Engineer: The target is large ribosomal subunit protein bL9c from Rhodymeniophycidae: MKKKTLIILKKTNFNIGQKGELLKVSKGYAFNYLIPQNIADLATSGRLKHFQTLKKVREEKLQVSKIKANTILLNLQSIKKISIYKKSSDKQQIFGRVQEKEIINEILSYTGYQFDKKQINIPDIKSNGSYVVNINVLNTTKTNINLNIIPEINQTNI

The starting minibinder is: SEEEEQERRKQEVKRELEGLKEQLKRVKERIRRGERGGAEREITRLANRVNQIMIEYPEEVKSRESMRVVIQALLLAQELFKMLMQ

The two are predicted to dock like this:
């Protein structure tokens, strides 16, 4: 009968498992290879309890991060659209270009959330009209917001 | 003492988080009555304050009780944004 022991992986290994995975392996494999090579630790009751605590903390942090990202995403979706006023020619071509900074400032005004330039993806905007802006809230959480580019009307009186 | 001040701060943080959750519940009732004016901005303010508390008082929020209130408040904010989109 082959004796088994419980170990915790310290490193991800494609042939064995992922970092932090709890595995039953032969005693010889554990004590002659995995533990001496610092690939795994013996799953003593103290280490198992500590590992379970760290896993819970990591899972809670991930859950909170996802909840925060989804809250921001729903906030952006509730806005529906933002508007930016630009000076334009008679043919609706804007003078200059629309920068990510302008969009970031409008979102900050509505939501209180400061996006980074890298999180905003805009098309090449040369004229007044309606456009779609892509926003990365987190690495895997993306949303769209409508952008209207409206001609600025210069009134010389009053 | 330092321990008494830390415990007082934890209770103050918990109390503020509960207050933010209660304010979100009141916004929910206004939306249910059809009173949507300013609701999006209020939900945003309340949710941002919850996030700010987690950044400013990380040790005080670590308690299981305070973290539960944070999650409940943010999930409520999500529900309210969804209601506004309907």
């Amino acid at each position: 009968m082959k004796k088994k022991t419980l170990i915790i992986l310290k490193k991800t290994n494609f042939n064995i498992g992922q970092k932090g995975e709890l595995l039953k392996v032969s005693k010889g494999y554990a004590f002659n290879y995995l533990i001496p090579q610092n690939i795994a630790d013996l799953a003593t009751s103290g280490r198992l309890k500590h590992f379970q605590t760290l896993k819970k903390v990591r899972e809670e942090k991930l859950q909170v991060s996802k909840i925060k990202a989804n809250t921001i995403l729903l906030n952006l979706q509730s806005i529906k659209k933002i508007s930016i006023y630009k000076k334009s020619s008679d043919k609706q071509q804007i003078f200059g270009r629309v920068q990510e900074k302008e969009i970031i400032n409008e979102i900050l005004s509505y939501t209180g959330y400061q996006f980074d330039k890298k999180q905003i993806n805009i098309p090449d905007i040369k004229s007044n009209g309606s456009y779609v802006v892509n926003i990365n809230v987190l690495n895997t959480t993306k949303t769209n917001i409508n952008l209207n580019i409206i001609p600025e009307i210069n009134q010389t009186n009053i | 003492s330092e321990e008494e001040e830390q415990e007082r701060r934890k209770q103050e943080v918990k109390r503020e988080l509960e207050g933010l959750k209660e304010q979100l519940k009141r916004v929910k009732e206004r939306i249910r009555r059809g009173e949507r004016g300013g609701a999006e901005r209020e939900i945003t303010r309340l949710a941002n304050r919850v996030n700010q508390i987690m950044i400013e008082y990380p040790e005080e929020v670590k308690s299981r009780e305070s973290m539960r209130v944070v999650i409940q408040a943010l999930l409520l904010a999500q529900e309210l944004f969804k209601m506004l989109m309907q």

Analyst: All structures and binding changes here are computed predictions, not measurements.

Engineer: Does Asn51Glu in the binder sacrifice binding strength?

Analyst: Yes, predicted strength falls sharply. Asn51, on binder helix 2, only grazes target Lys68. Glutamate might seem a natural partner for that lysine, but the mutant has no reliable bound structure, so contacts cannot explain the loss. The start remains our baseline.

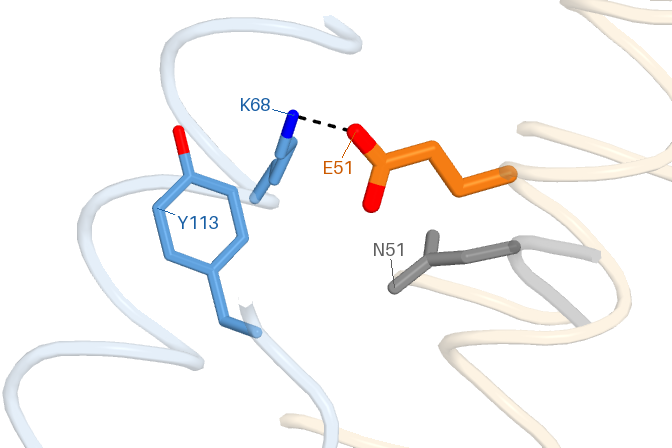
Asn51Glu is shown near target Lys68 and Tyr113, with the old side chain gray, the new one orange and target residues blue. Throughout, dashed lines are the polar contacts of just the one model drawn; only those that persist from model to model count as bonds in the text.

Engineer: Does Asn51Phe with Met67Ile give the target a stronger partner?

Analyst: Yes, a stronger one is predicted, and both changes enter the baseline. Phe51 lies against target Lys68, Thr71, Ile72 and Tyr113. On binder helix 4, Met67 rests on target Val64, whereas Ile67 only brushes it and Glu60. Binder Met54 also loses contact with target Lys68. The ring's added nonpolar contact probably helps, but neither change is isolated.

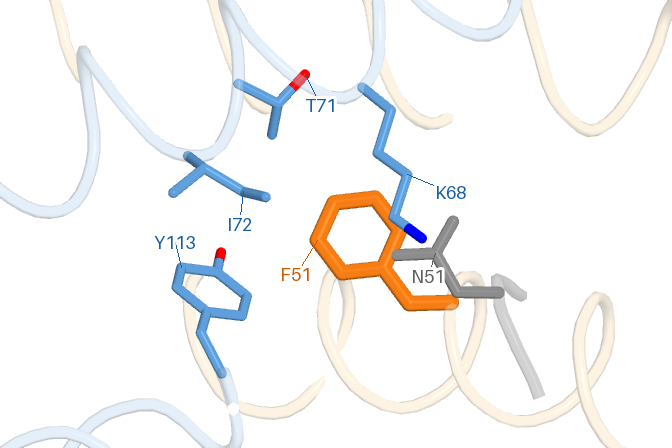
Asn51Phe is shown with target Lys68, Thr71, Ile72 and Tyr113.

Engineer: Is the Gln78Tyr mutant worse at binding than the baseline?

Analyst: Yes, it is predicted to be far worse. Gln78, on binder helix 4, hydrogen-bonds to the target's Ile67 backbone, Asn70 and Thr71, and sits against target Leu74. The mutant cannot be placed with confidence; a bulky ring presumably cannot reproduce the amide's network.

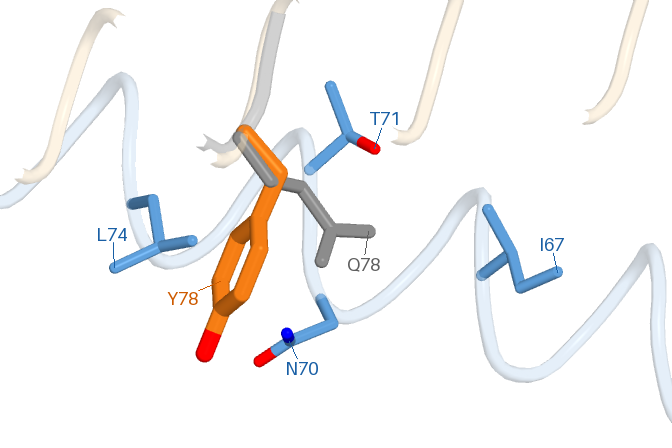
Gln78Tyr is overlaid on the baseline pose beside target Ile67, Asn70, Thr71 and Leu74.

Engineer: Do Asn48Leu and Phe81Gln together sacrifice strength?

Analyst: Yes, the computed loss is large, with no dependable pose. In the baseline, Asn48 on helix 2 touches target Gly112, and Phe81 on helix 4 covers target Leu74 and Asn75. Losing the small polar group, the aromatic ring or both could be responsible.

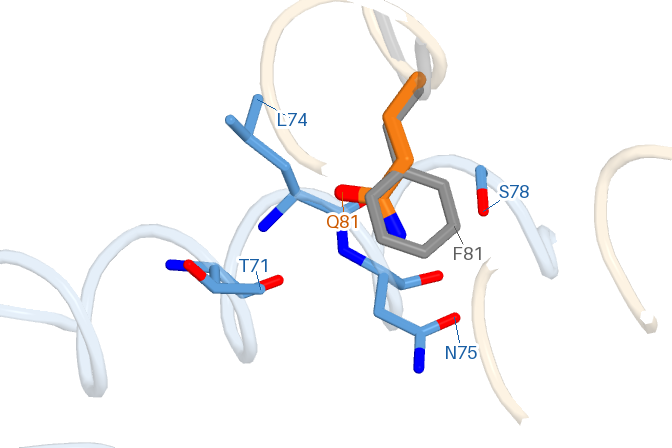
Phe81Gln is overlaid on the baseline pose beside target Thr71, Leu74, Asn75 and Ser78.

Engineer: Does Ile55Asp make a stronger partner than the baseline?

Analyst: Yes, modelled binding is stronger, so Asp55 is carried forward. Ile55, on binder helix 2, has no lasting target contact, while aspartate just reaches target Lys68. Opposite charges may help, but the contacts don't clearly explain the gain: binder Arg41, Thr44 and Asn48 lose their packing against target Tyr110, Asn75 and Gly112, respectively.

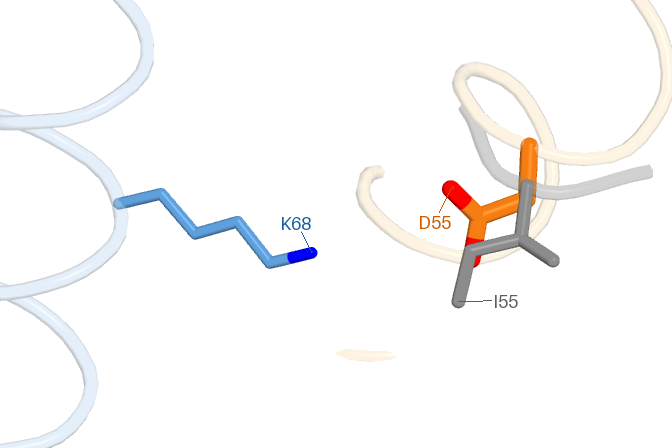
Ile55Asp is shown near target Lys68.

Engineer: Is the Phe51Tyr mutant worse at binding?

Analyst: Yes, far worse in the prediction, with no trustworthy bound arrangement. Binder Phe51 nestles against target Lys68, Thr71 and Ile72. Tyrosine adds only a hydroxyl, which may crowd this patch or be costly to bury.

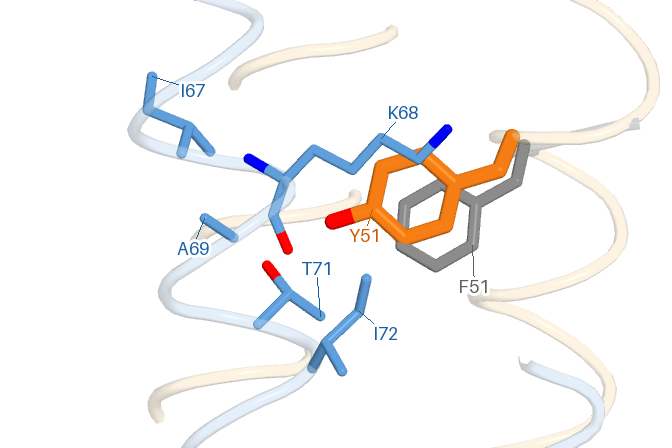
Phe51Tyr is overlaid on the baseline pose near target Lys68, Thr71 and Ile72.

Engineer: Does Gln78Leu cost binding strength?

Analyst: Yes, a great deal is predicted to be lost, and the pose is uncertain. Leucine is close to glutamine in size, but its side chain cannot hydrogen-bond to target Ile67, Asn70 or Thr71. Together with the tyrosine result, this suggests that the amide itself matters.

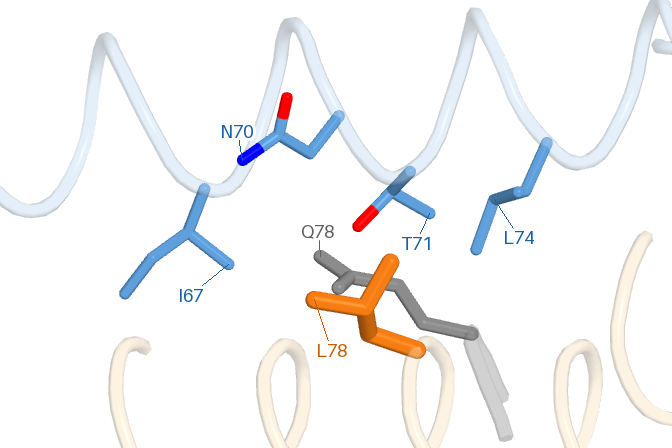
Gln78Leu is shown with target Ile67, Asn70, Thr71 and Leu74.

Engineer: Does Glu40His give the target a stronger partner?

Analyst: Yes, it is expected to bind more strongly, and His40 joins the baseline. Glu40, on binder helix 2, hydrogen-bonds to the target's Ser78 and Ile79 backbone and leans on both residues. Histidine keeps a bond to Ser78 and trades the rest for one to target Asn75. Its ring can both donate and accept hydrogen bonds, which may suit this neutral polar pair.

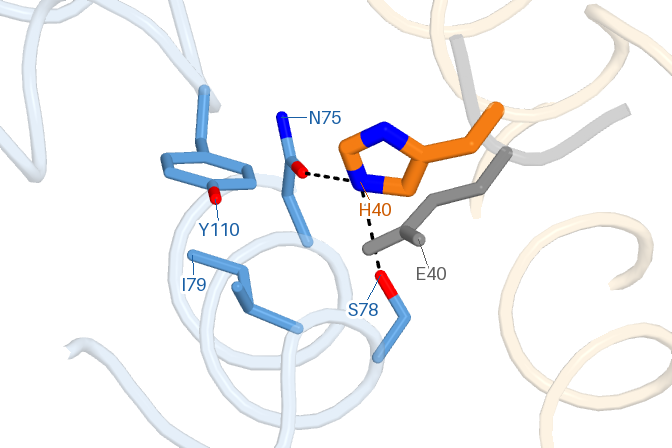
Glu40His is shown with target Asn75, Ser78, Ile79 and Tyr110.

Engineer: Is Asp55Ala worse at binding than the baseline?

Analyst: No, they are predicted to be comparable, and Asp55 stays. Alanine gives up the glancing contact with target Lys68 at no evident cost. The earlier gain may therefore owe more to removing isoleucine than to adding charge.

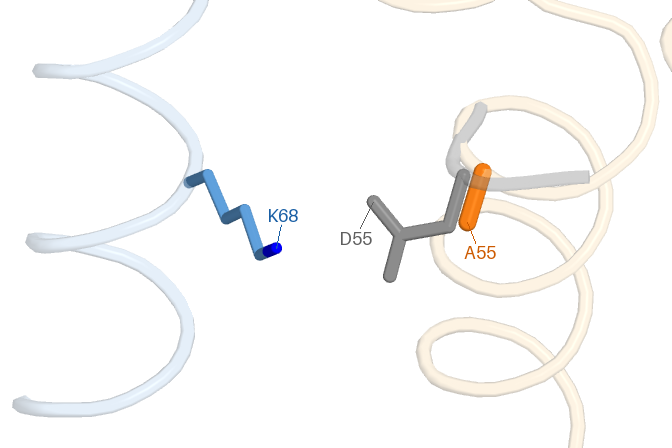
Asp55Ala is shown near target Lys68.

Engineer: Does His40Val with Phe51Tyr sacrifice strength?

Analyst: Yes, computed binding weakens. Binder Val40 touches target Ser78 but loses both of histidine's hydrogen bonds. Binder Tyr51 retains target Lys68 and Ile72 but loses Thr71, while binder Leu74 gains contact with that lysine. Either change could contribute, although tyrosine alone is already unfavorable on an earlier baseline.

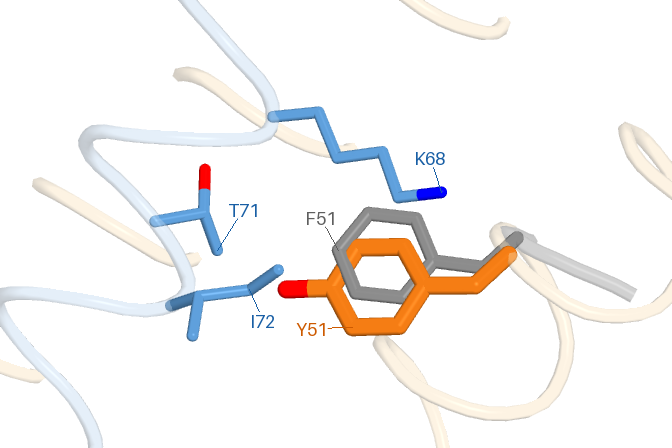
Phe51Tyr is shown with target Lys68, Thr71 and Ile72.

Engineer: Does Phe81Ser make a stronger partner?

Analyst: No, a far weaker one is predicted. Binder Phe81 now spans target Leu74, Asn75 and Ser78; serine hardly reaches the first two. Binder Ile71 gains contact with target Gln63, but hydrogen bonds disappear from binder His40 and Thr44 to target Asn75, and from binder Gln78 to target Asn70. The ring may also steady these polar contacts.

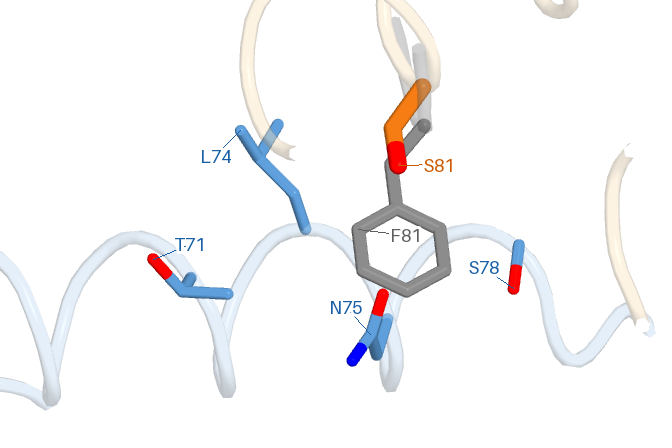
Phe81Ser is shown with target Thr71, Leu74, Asn75 and Ser78.

Engineer: Is the Thr44His mutant worse at binding?

Analyst: Yes, much worse as modelled. Thr44, on binder helix 2, hydrogen-bonds to target Asn75 and rests against target Thr111. Histidine still touches Thr111 but bonds to its backbone instead of Asn75, and binder Asn48 loses its own bond to that backbone. The larger side chain seems to displace its neighbor's interaction.

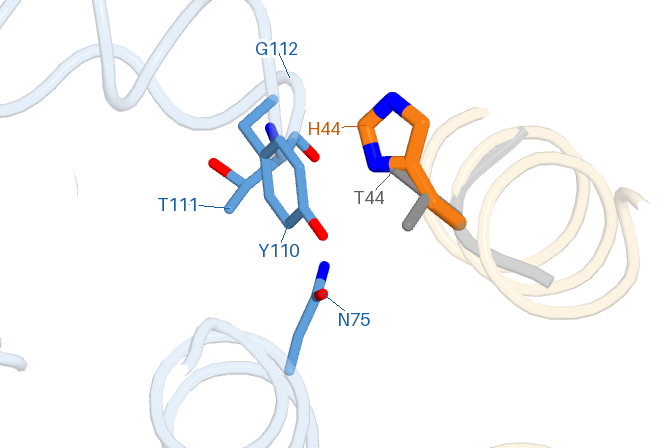
Thr44His is shown with target Asn75, Tyr110, Thr111 and Gly112.

Engineer: Do Phe51Val and Ile71Thr together cost strength?

Analyst: Yes, predicted strength drops steeply. Binder Val51 keeps target Lys68 but loses Thr71 and Ile72. On binder helix 4, Ile71Thr keeps target Ile67 but loses Val64. Target Lys68 gains packing with binder Met54 and a salt bridge with binder Asp55, apparently too little compensation. Both changes shrink nonpolar contact, and their effects cannot be separated.

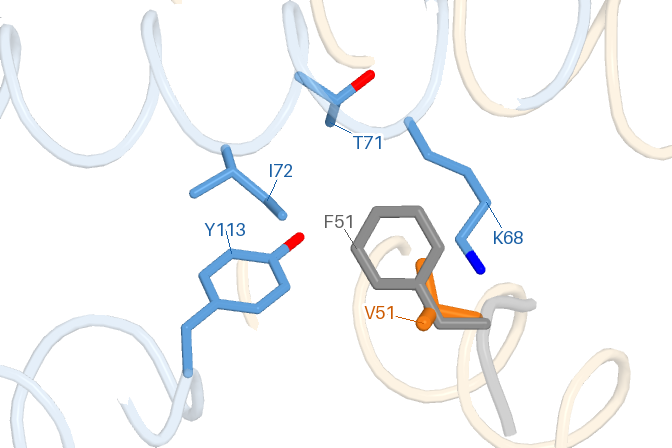
Phe51Val is shown with target Lys68, Thr71, Ile72 and Tyr113.

Engineer: Does Phe81Val give the target a stronger partner?

Analyst: No, the computed binding is far weaker. Valine reaches only target Leu74. Binder His40 gains packing against target Ser78, but the same hydrogen bonds vanish as with serine. Being hydrophobic seems insufficient without the ring's reach.

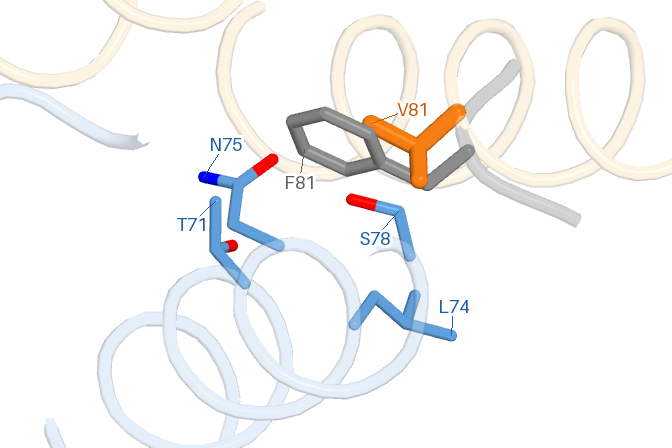
Phe81Val is shown with target Thr71, Leu74, Asn75 and Ser78.

Engineer: Is Lys82Met worse at binding than the baseline?

Analyst: No, the predictions are comparable, so Lys82 stays. Both side chains contact target Leu74 from binder helix 4, suggesting that lysine's carbon chain does the job. Binder Arg64 also loses its proximity to the similarly charged target Lys56, without evident benefit.

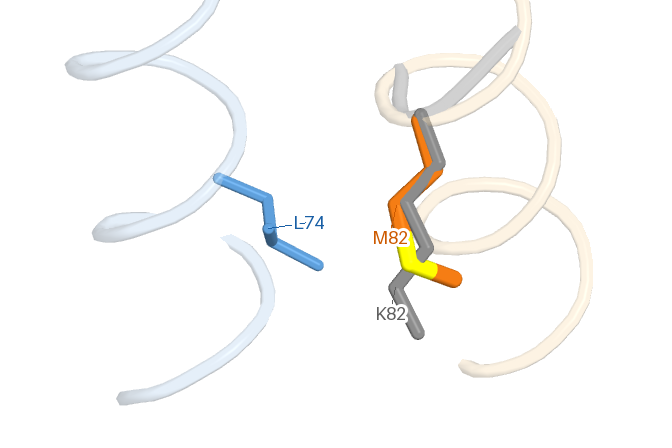
Lys82Met is shown beside target Leu74.

Engineer: Does Asn48Phe sacrifice binding strength?

Analyst: Yes, modelled strength declines. In this baseline, binder Asn48 hydrogen-bonds to the backbone of target Thr111. Phenylalanine instead rests on Gly112 in the adjoining target loop, which probably offers too little surface to repay the lost bond.

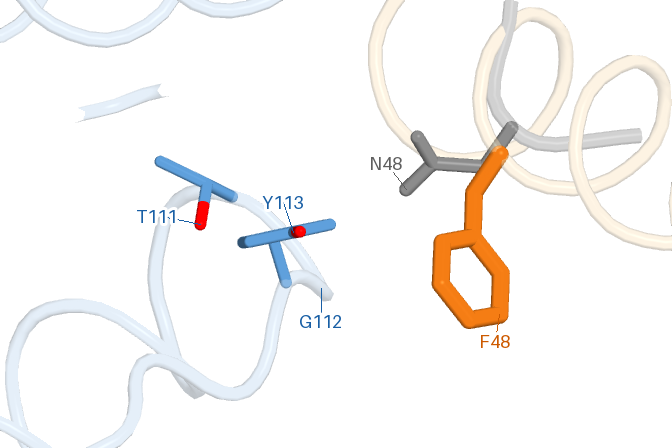
Asn48Phe is shown with target Thr111, Gly112 and Tyr113.

Engineer: Does Phe81Trp make a stronger partner?

Analyst: No, a weaker one is expected, though the loss is smaller than with serine or valine. Tryptophan retains target Leu74, Asn75 and Ser78 and adds Thr71, so the contacts don't explain the decline. The larger ring may fit less comfortably.

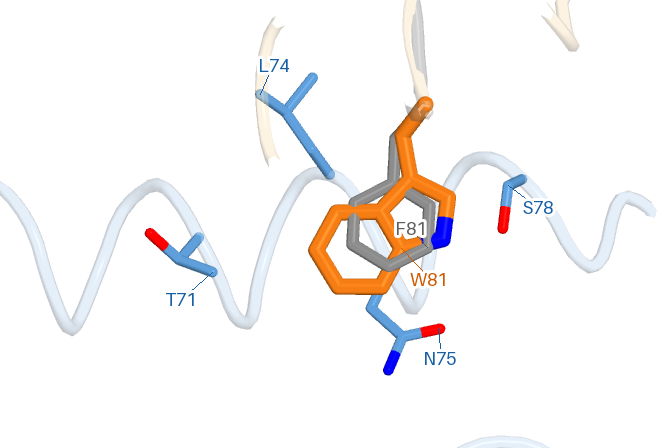
Phe81Trp is shown with target Thr71, Leu74, Asn75 and Ser78.

Engineer: Which design is best overall?

Analyst: The baseline carrying Glu40His, Asn51Phe, Ile55Asp and Met67Ile is predicted to bind far better than the start, with a confidently modelled interface. Its sequence is: SEEEEQERRKQEVKRELEGLKEQLKRVKERIRRGERGGAHREITRLANRVFQIMDEYPEEVKSRESIRVVIQALLLAQELFKMLMQ

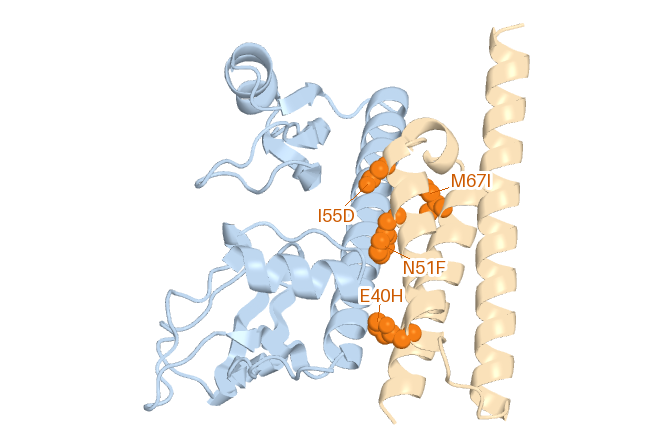
The final complex shows the target in pale blue and the binder in pale orange, with side chains that differ from the start as orange spheres.

Engineer: What does this target want from a binder?

Analyst: The predictions favor phenylalanines at two binder positions along the target's helix: 51, against target Lys68, Thr71 and Ile72, and 81, against target Leu74, Asn75 and Ser78. Binder Ile71, Leu74 and Leu75 add nonpolar cover around target Ile67, and binder Met85 meets target Gln77 and Ser78.

They also favor well-placed polar side chains: binder Gln78 bonding to target Ile67, Asn70 and Thr71; binder His40 to target Asn75 and Ser78; binder Thr44 to target Asn75; and binder Asn48 to the target's Thr111 backbone.

Within the binder, position 55 accepts aspartate or alanine, and 82 lysine or methionine. The predictions argue against glutamate or tyrosine at 51, small residues or tryptophan at 81, leucine or tyrosine at 78, and bulky rings at 44 or 48.